A nanobody against a helix-turn-helix domain-containing protein

The target is a helix-turn-helix domain-containing protein, possibly one domain of a longer chain. The site is mostly helical, with acidic, basic and polar side chains alongside a few hydrophobic ones.

Target sequence: MVTLLTEVNTKMAEINTQILSSFIDKAPRTETPQQRFDAHYITTQEIMEMVDVTRPTVIAKLKHRFPTIKIGNTFFWERTDEILNYLRAWDLLRQQGE

Starting nanobody: QVQLQQSGGGLVQAGGSLRLSCAASGRTKGILAMGWFRQAPGKEREFVGGINLLRNYTTYADSVRGRFTISRDDAKATVYLQMNSLKPEDTAVYYCATEKFSGLLYREDLYEIWGQGTQVTVSS

The predicted pose of the binder on its target:
Amino acid sequence: MVTLLTEVNTKMAEINTQILSSFIDKAPRTETPQQRFDAHYITTQEIMEMVDVTRPTVIAKLKHRFPTIKIGNTFFWERTDEILNYLRAWDLLRQQGE
Amino acid sequence: QVQLQQSGGGLVQAGGSLRLSCAASGRTKGILAMGWFRQAPGKEREFVGGINLLRNYTTYADSVRGRFTISRDDAKATVYLQMNSLKPEDTAVYYCATEKFSGLLYREDLYEIWGQGTQVTVSS
């Protein structure tokens, strides 16, 4: 009787472990939230690195030119062809001034 | 400017492996993404995989996911494409490319600097 209950408890623990592992293994295989965000938005950090300029310079150039999203101390913009073309042109003109 | 020098490639039997290299030189500051593309004869060039260098993540076309891996060596300014379990349909000229926009790795039109291309031939 005790041995049988022990065997049942062992099997239940194994089943529970398999069930838990199955839920973890079946988590959605989507792009990460960071990847989805990066596909749609550009942050001040990214622009600073793109154009090799300071944060105040990025803000001064873009804040009133494109619709700006602010969360806390972070500014970011939608990743549209219009802003990408502007950033490309800005970087080119800055390089010519070097 | 930036120049990309590719190396690796060649002829390999199906099931084999190759590693392609893409070394950047010149003015490499501000490069935020590297992409790999391929073009088989008579077909349009297609995205293979890319790396967001700012956030250090990769993405792949479905046809190569699980078989190809992109890695980087910042000291050498080099990105690698490790191709495992190669199939005859992987036969193509492979190109690496760079861009300053890191969020749209699959958009070929955003890549401005391209490597010279390297032939990969997978025999059955």
């Amino acid at each position: 009787m005790v041995t049988l209950l022990t065997e049942v408890n062992t099997k239940m623990a194994e089943i529970n472990t398999q069930i838990l592992s199955s839920f973890i293994d079946k988590a959605p295989r989507t792009e990460t939230p960071q990847q989805r965000f990066d596909a749609h938005y550009i942050t001040t950090q990214e622009i600073m690195e793109m154009v090799d300029v300071t944060r105040p310079t990025v803000i001064a150039k873009l804040k009133h030119r494109f619709p700006t999203i602010k969360i806390g101390n972070t500014f970011f913009w939608e990743r549209t062809d219009e802003i990408l073309n502007y950033l490309r042109a800005w970087d080119l003109l800055r390089q010519q001034g070097e | 400017q930036v120049q990309l020098q590719q190396s690796g490639g060649g002829l390999v039997q199906a099931g084999g492996s190759l590693r392609l290299s893409c070394a950047a030189s010149g003015r490499t500051k501000g490069i935020l993404a590297m992409g790999w593309f391929r073009q088989a004869p008579g077909k349009e060039r297609e995205f293979v995989g890319g790396i967001n260098l700012l956030r250090n993540y990769t993405t792949y076309a479905d046809s190569v996911r699980g078989r190809f891996t992109i890695s980087r060596d910042d000291a050498k300014a080099t990105v690698y494409l490790q191709m495992n379990s190669l199939k005859p349909e992987d036969t193509a000229v492979y190109y690496c490319a760079t861009e300053k926009f890191s969020g749209l790795l699959y958009r070929e039109d955003l890549y401005e600097i391209w490597g010279q291309g390297t032939q990969v031939t997978v025999s059955s």

All structures and binding outcomes here are computed predictions, not measurements. Numbering runs sequentially along each chain and follows no antibody scheme. Each candidate is made from the template, meaning the best design so far, and compared with it.

At the start, CDR1 lies against target E46, E49, M50, D52 and Q95, and CDR2 meets target Q34, Q35, D38 and E46. CDR3 covers target M50 and L84, hydrogen-bonds to E46, and forms salt bridges with D81, R88 and D91.

The first candidate is R55S+E112D. R55 in CDR2 rests against target Q34 and pairs with D38, while E112 in CDR3 pairs with target R88. Modeling suggests that the nanobody loses much of its affinity. It can no longer be placed reliably. Serine has no charge and aspartate has less reach, so either salt bridge, or both, may be the casualty.

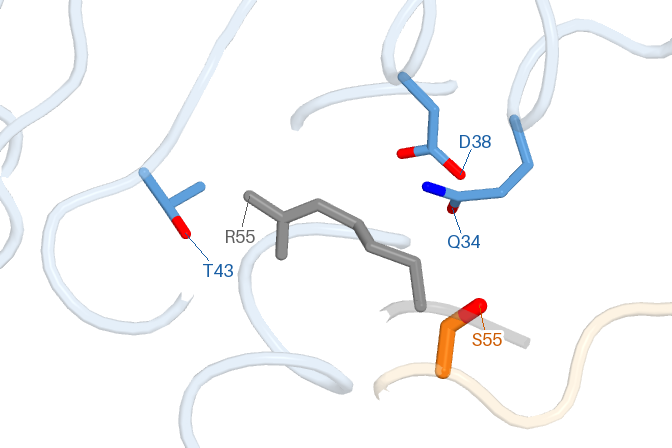
R55S with target Q34, D38 and T43, the old side chain in gray, the new one in orange and the target's residues in blue. Only one of the repeated predictions is pictured each time, with dashes for its possible hydrogen bonds; a bond that most other predictions lack is treated as absent in the text.

Y57L+G103V changes a CDR2 tyrosine that contacts target Q35 and hydrogen-bonds to D38, and a CDR3 glycine that grazes target D38, A39, E46 and R79. Predicted binding worsens sharply, and no dependable complex emerges. Leucine cannot supply the hydrogen bond and valine may crowd the loop, but the two effects cannot be separated.

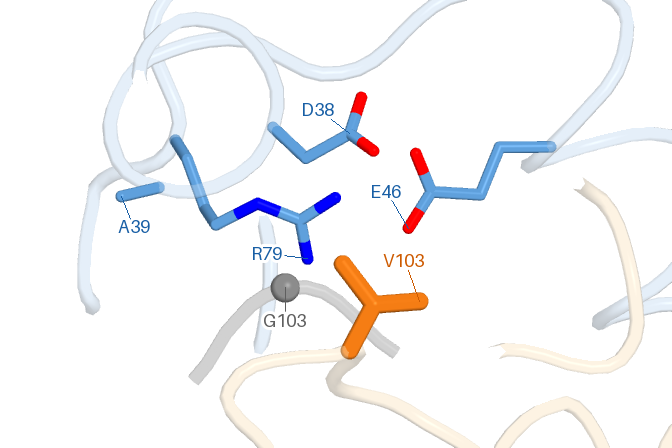
G103V with target D38, A39, E46 and R79.

A33S adds a hydroxyl to a CDR1 residue that has no consistent contact with the target. The variant's computed affinity is lower than the template's. The serine makes no lasting contact either, yet CDR3 loses the backbone hydrogen bond from S102 to target E46 and the salt bridge from R107 to target D81. That suggests an indirect effect on how the loops sit.

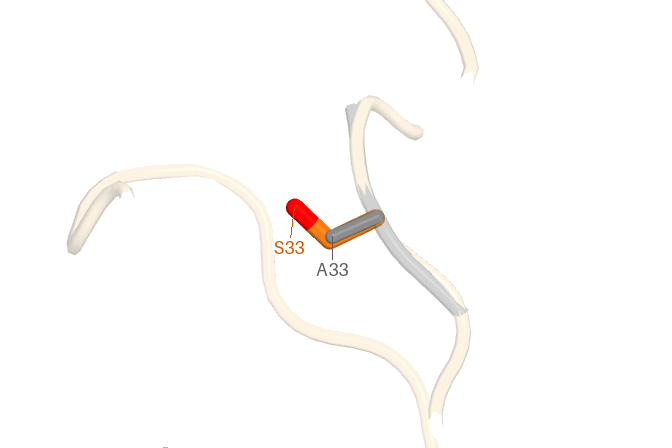
A33S, with the old binder laid onto the new pose and no target residue near enough to draw.

L32Y+F101H alters two residues that share target M50. L32 in CDR1 also meets target E46 and E49, and F101 in CDR3 meets target L84 and R88. Modeling points to a large loss of affinity, with no trustworthy arrangement to inspect. More polar rings may suit the surroundings of the methionine poorly, though either substitution could be responsible.

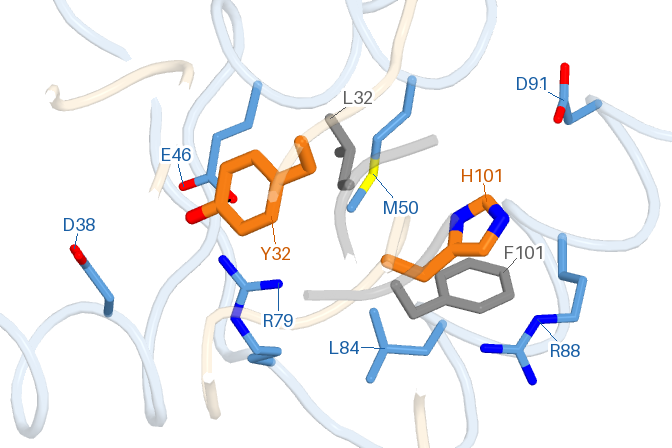
L32Y+F101H with target E46, M50, L84, R88 and nearby residues.

F101L+L104G trims that same phenylalanine and removes a CDR3 side chain lying against target A39 and R79. Predicted binding holds, and the template stays. L101 reaches target I42, E46, M50, L84 and L87, so leucine appears able to serve this hydrophobic patch, while G104 only brushes the surface. The nanobody's R107 loses its salt bridge, but R55 gains one to target E46 and Y106 hydrogen-bonds to target E31. Gains and losses may cancel.

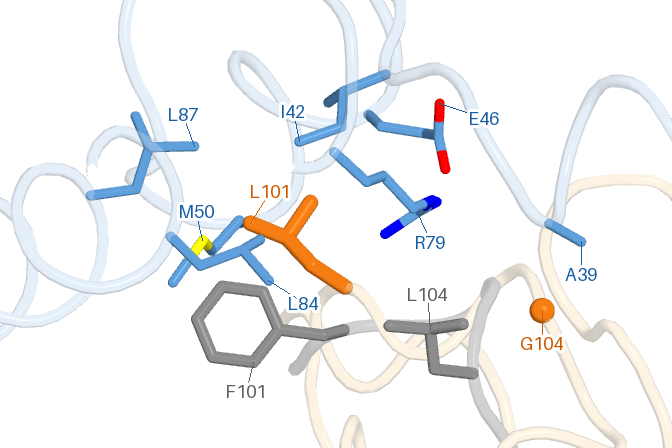
F101L+L104G with target A39, I42, E46, M50, R79, L84 and L87.

R55G+L104P replaces the arginine paired with target D38 and the leucine beside target A39 and R79. Expected affinity is far lower than the template's, and the binding geometry is uncertain. Glycine gives up the charge, and proline may distort CDR3. Both candidates lacking R55 fare badly, although each carries a second substitution.

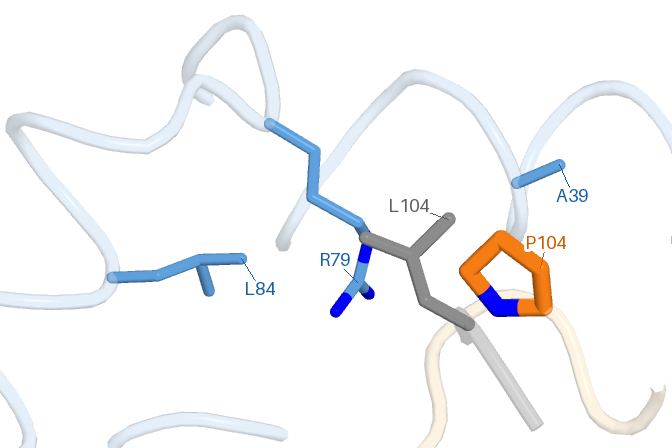
L104P with target A39, R79 and L84.

L54F+F101L enlarges a CDR2 leucine touching target E46 and shrinks the phenylalanine over target M50, L84 and R88. The modeled nanobody retains about the same affinity, leaving the template unchanged. F54 spreads across target Q45, E46 and E49, while L101 keeps only M50 and L84, and the nanobody's L104 leaves target R79. Broader contact in one loop may offset thinner contact in the other.

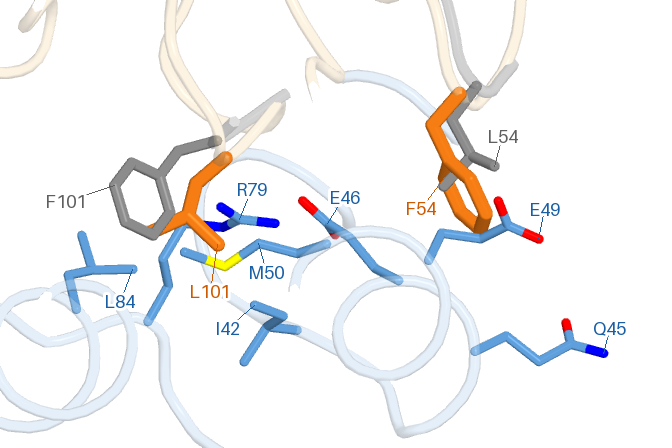
L54F+F101L with target Q45, E46, E49, M50, L84 and nearby residues.

F101L+G103F combines that substitution over target M50 with a ring in place of the glycine skimming target D38 and E46. Binding is predicted to worsen. F103 presses against both acids, and L101 meets target M50, L84 and L87, with a backbone hydrogen bond to R79. However, the nanobody's T58 and S102 lose their backbone hydrogen bonds to target Q35 and E46, and L32 leaves target E49. Since F101L is tolerated in other pairs, bulk at 103 is the likelier cause.

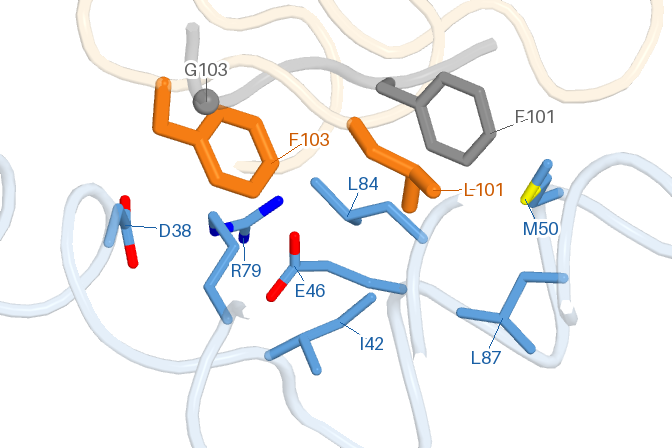
F101L+G103F with target D38, E46, M50, R79, L84 and nearby residues.

L54F+E99N puts phenylalanine in place of the leucine beside target E46 and neutralizes a CDR3 glutamate that has no stable target contact. The variant's predicted affinity is higher, and it becomes the template. F54 again covers target Q45, E46 and E49, plausibly lying along their methylene groups, while N99 stays off the target. Removing a negative charge could also help at a site rich in acids, but neither substitution is tested alone.

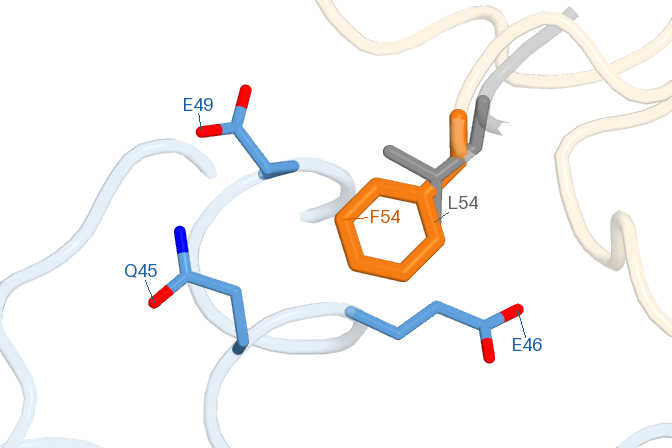
L54F with target Q45, E46 and E49.

T59A+S102N changes a CDR2 threonine in glancing contact with target P28 and Q35, and the serine that hydrogen-bonds to target E46 through both backbone and side chain. Modeling indicates a steep loss of affinity. A59 has no persistent contact, and N102 merely grazes target R79. The lost bonds to target E46 are the likeliest explanation, though T59A may contribute.

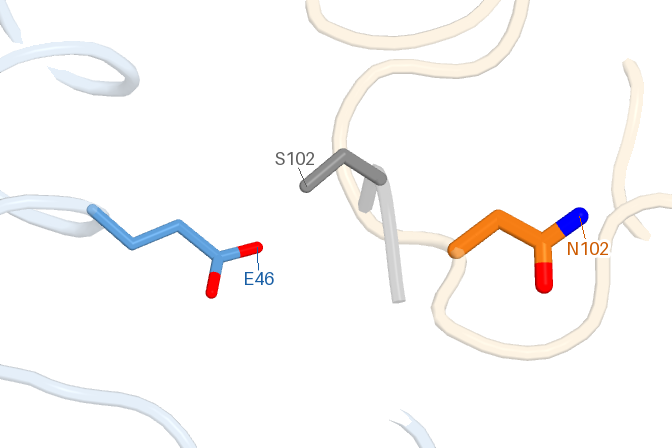
S102N with target E46.

G103F now comes alone, replacing the glycine close to target D38, A39, E46 and R79. Computed binding worsens greatly. The ring contacts target D38, E46 and R79, but the neighboring S102 loses both bonds to target E46, and F101 comes away from target L84. The added bulk seems to make its contacts by displacing more valuable ones.

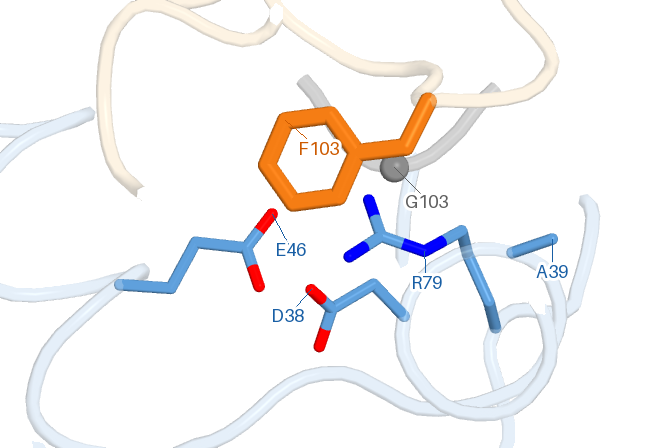
G103F with target D38, A39, E46 and R79.

L32Y by itself replaces the leucine lying across target E46, E49 and M50. Its modeled affinity is lower than the template's. The tyrosine keeps target M50 and hydrogen-bonds to E46 and R79, which also gain bonds from the nanobody's R55 and F101, respectively. Yet S102 again loses its hold on target E46, and F101 leaves target L84. The new polar contacts apparently do not repay the disturbance to CDR3.

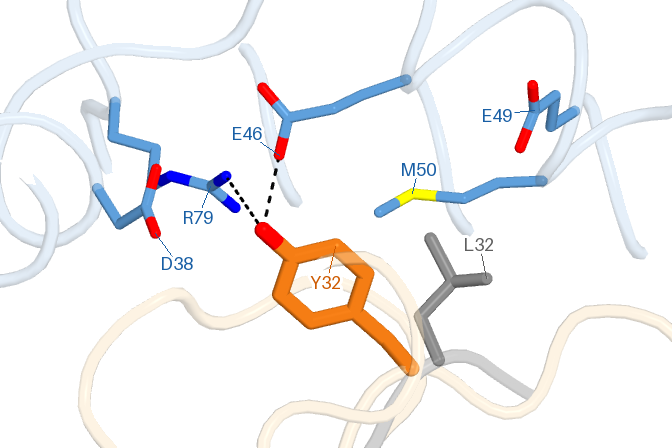
L32Y with target D38, E46, E49, M50 and R79.

G103R puts a long, positive side chain on the glycine near target D38, E46 and R79. Modeling suggests a severe loss of affinity and yields no reliable placement. Despite the nearby acids, arginine fares badly, as do the candidates with valine or phenylalanine here. Lack of room, or a backbone shape that needs glycine, would fit them all.

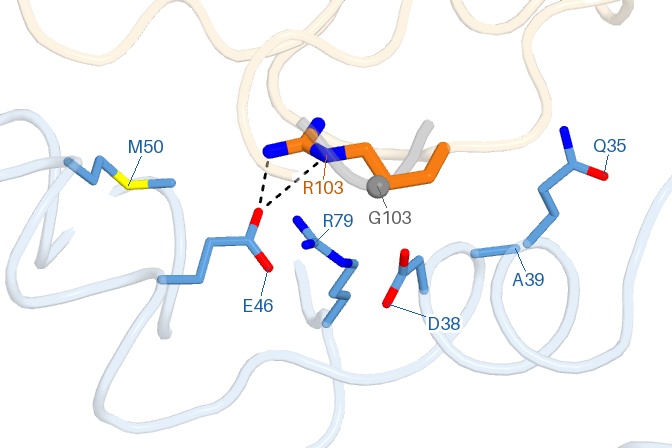
G103R with target Q35, D38, A39, E46, M50 and R79.

A33S+Y106D changes the noncontacting CDR1 alanine and a CDR3 tyrosine that, in this template, leans on target A27 and P28. Predicted binding improves, and both substitutions are carried forward. Neither new residue holds a contact with the target, so the contacts do not explain the gain. A33S alone is unfavorable in the starting design, which hints at Y106D, but the background has changed too.

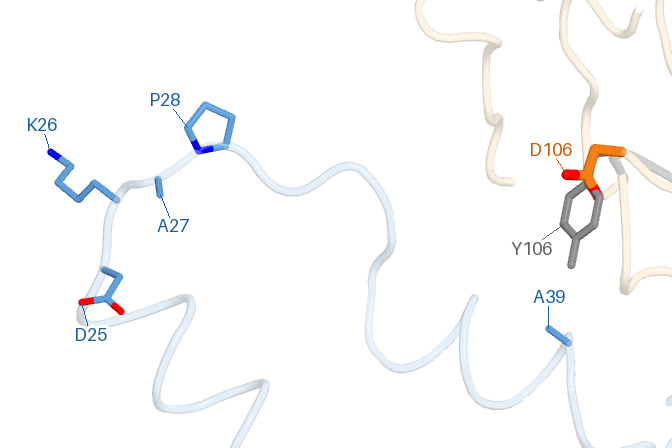
Y106D with target D25, K26, A27, P28 and A39.

L104G, this time alone, removes the leucine against target A39 and R79. Expected affinity is lower than the template's. Glycine keeps only a faint contact with target A39, so the leucine's packing probably matters. In the earlier pairing with F101L, contacts gained elsewhere may have masked this cost.

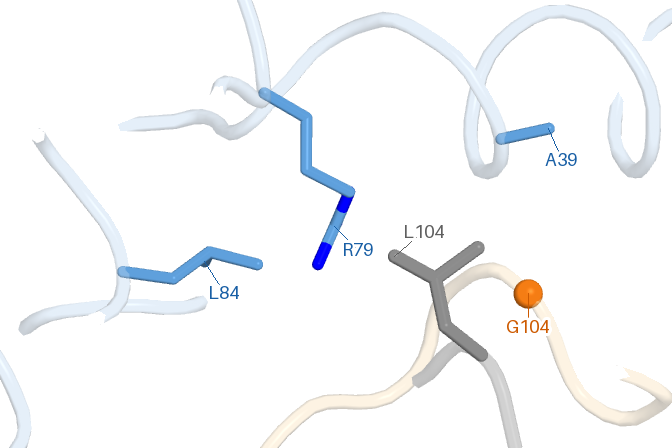
L104G with target A39, R79 and L84.

N52S shortens a CDR2 asparagine that just reaches target D38. Modeling suggests that the nanobody gains affinity, and this candidate becomes the template. S52 has no regular target contact. R55 lies less closely against target D38 while keeping its salt bridge, and S102 retains only its backbone bond to target E46. These losses do not account for the improvement.

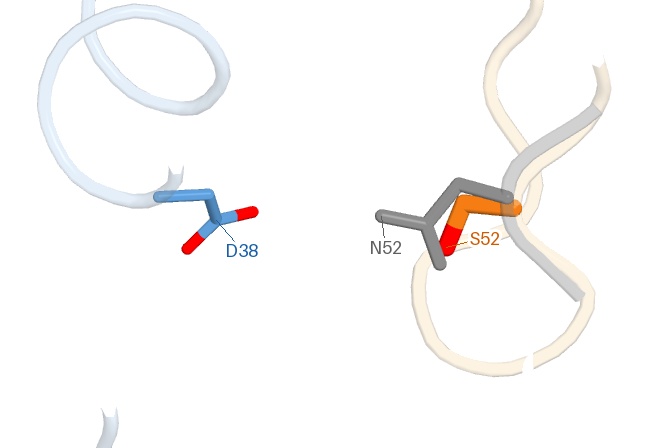
N52S with target D38.

The best design overall is A33S+N52S+L54F+E99N+Y106D. It is predicted to bind far better than the starting nanobody, with moderate confidence in the modeled interface.

Final nanobody: QVQLQQSGGGLVQAGGSLRLSCAASGRTKGILSMGWFRQAPGKEREFVGGISLFRNYTTYADSVRGRFTISRDDAKATVYLQMNSLKPEDTAVYYCATNKFSGLLDREDLYEIWGQGTQVTVSS

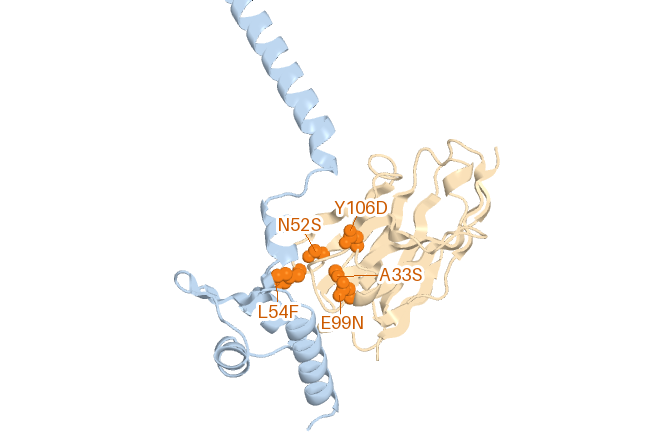
The final complex, with the target in pale blue, the nanobody in pale orange and the side chains that differ from the start as orange spheres.

The predictions favor a binder with a hydrophobic center and polar partners around it. Leucine at 32 and phenylalanine at 101 cover target M50, with F101 extending to target I42, L84 and L87; leucine at 101 is tolerated in some pairs. Leucine suits 104, against target A39 and R79, and phenylalanine at 54 spans target Q45, E46 and E49. Serine at 102 keeps a backbone bond to target E46, next to a glycine at 103. R55 and Y57 hold target D38, while K29, K100, R107 and E112 pair with target D52, D91, D81 and R88, respectively, though none of these is tested singly.

Small polar residues at 33, 52, 99 and 106 accompany the predicted gains without steady contacts, and only N52S earns individual credit. The predictions argue against bulk at 103, tyrosine at 32 and stripping the side chain from 104, and, less directly, against replacing R55 or S102. Above all, they disfavor new contacts that come at the price of the backbone bond from S102 to target E46.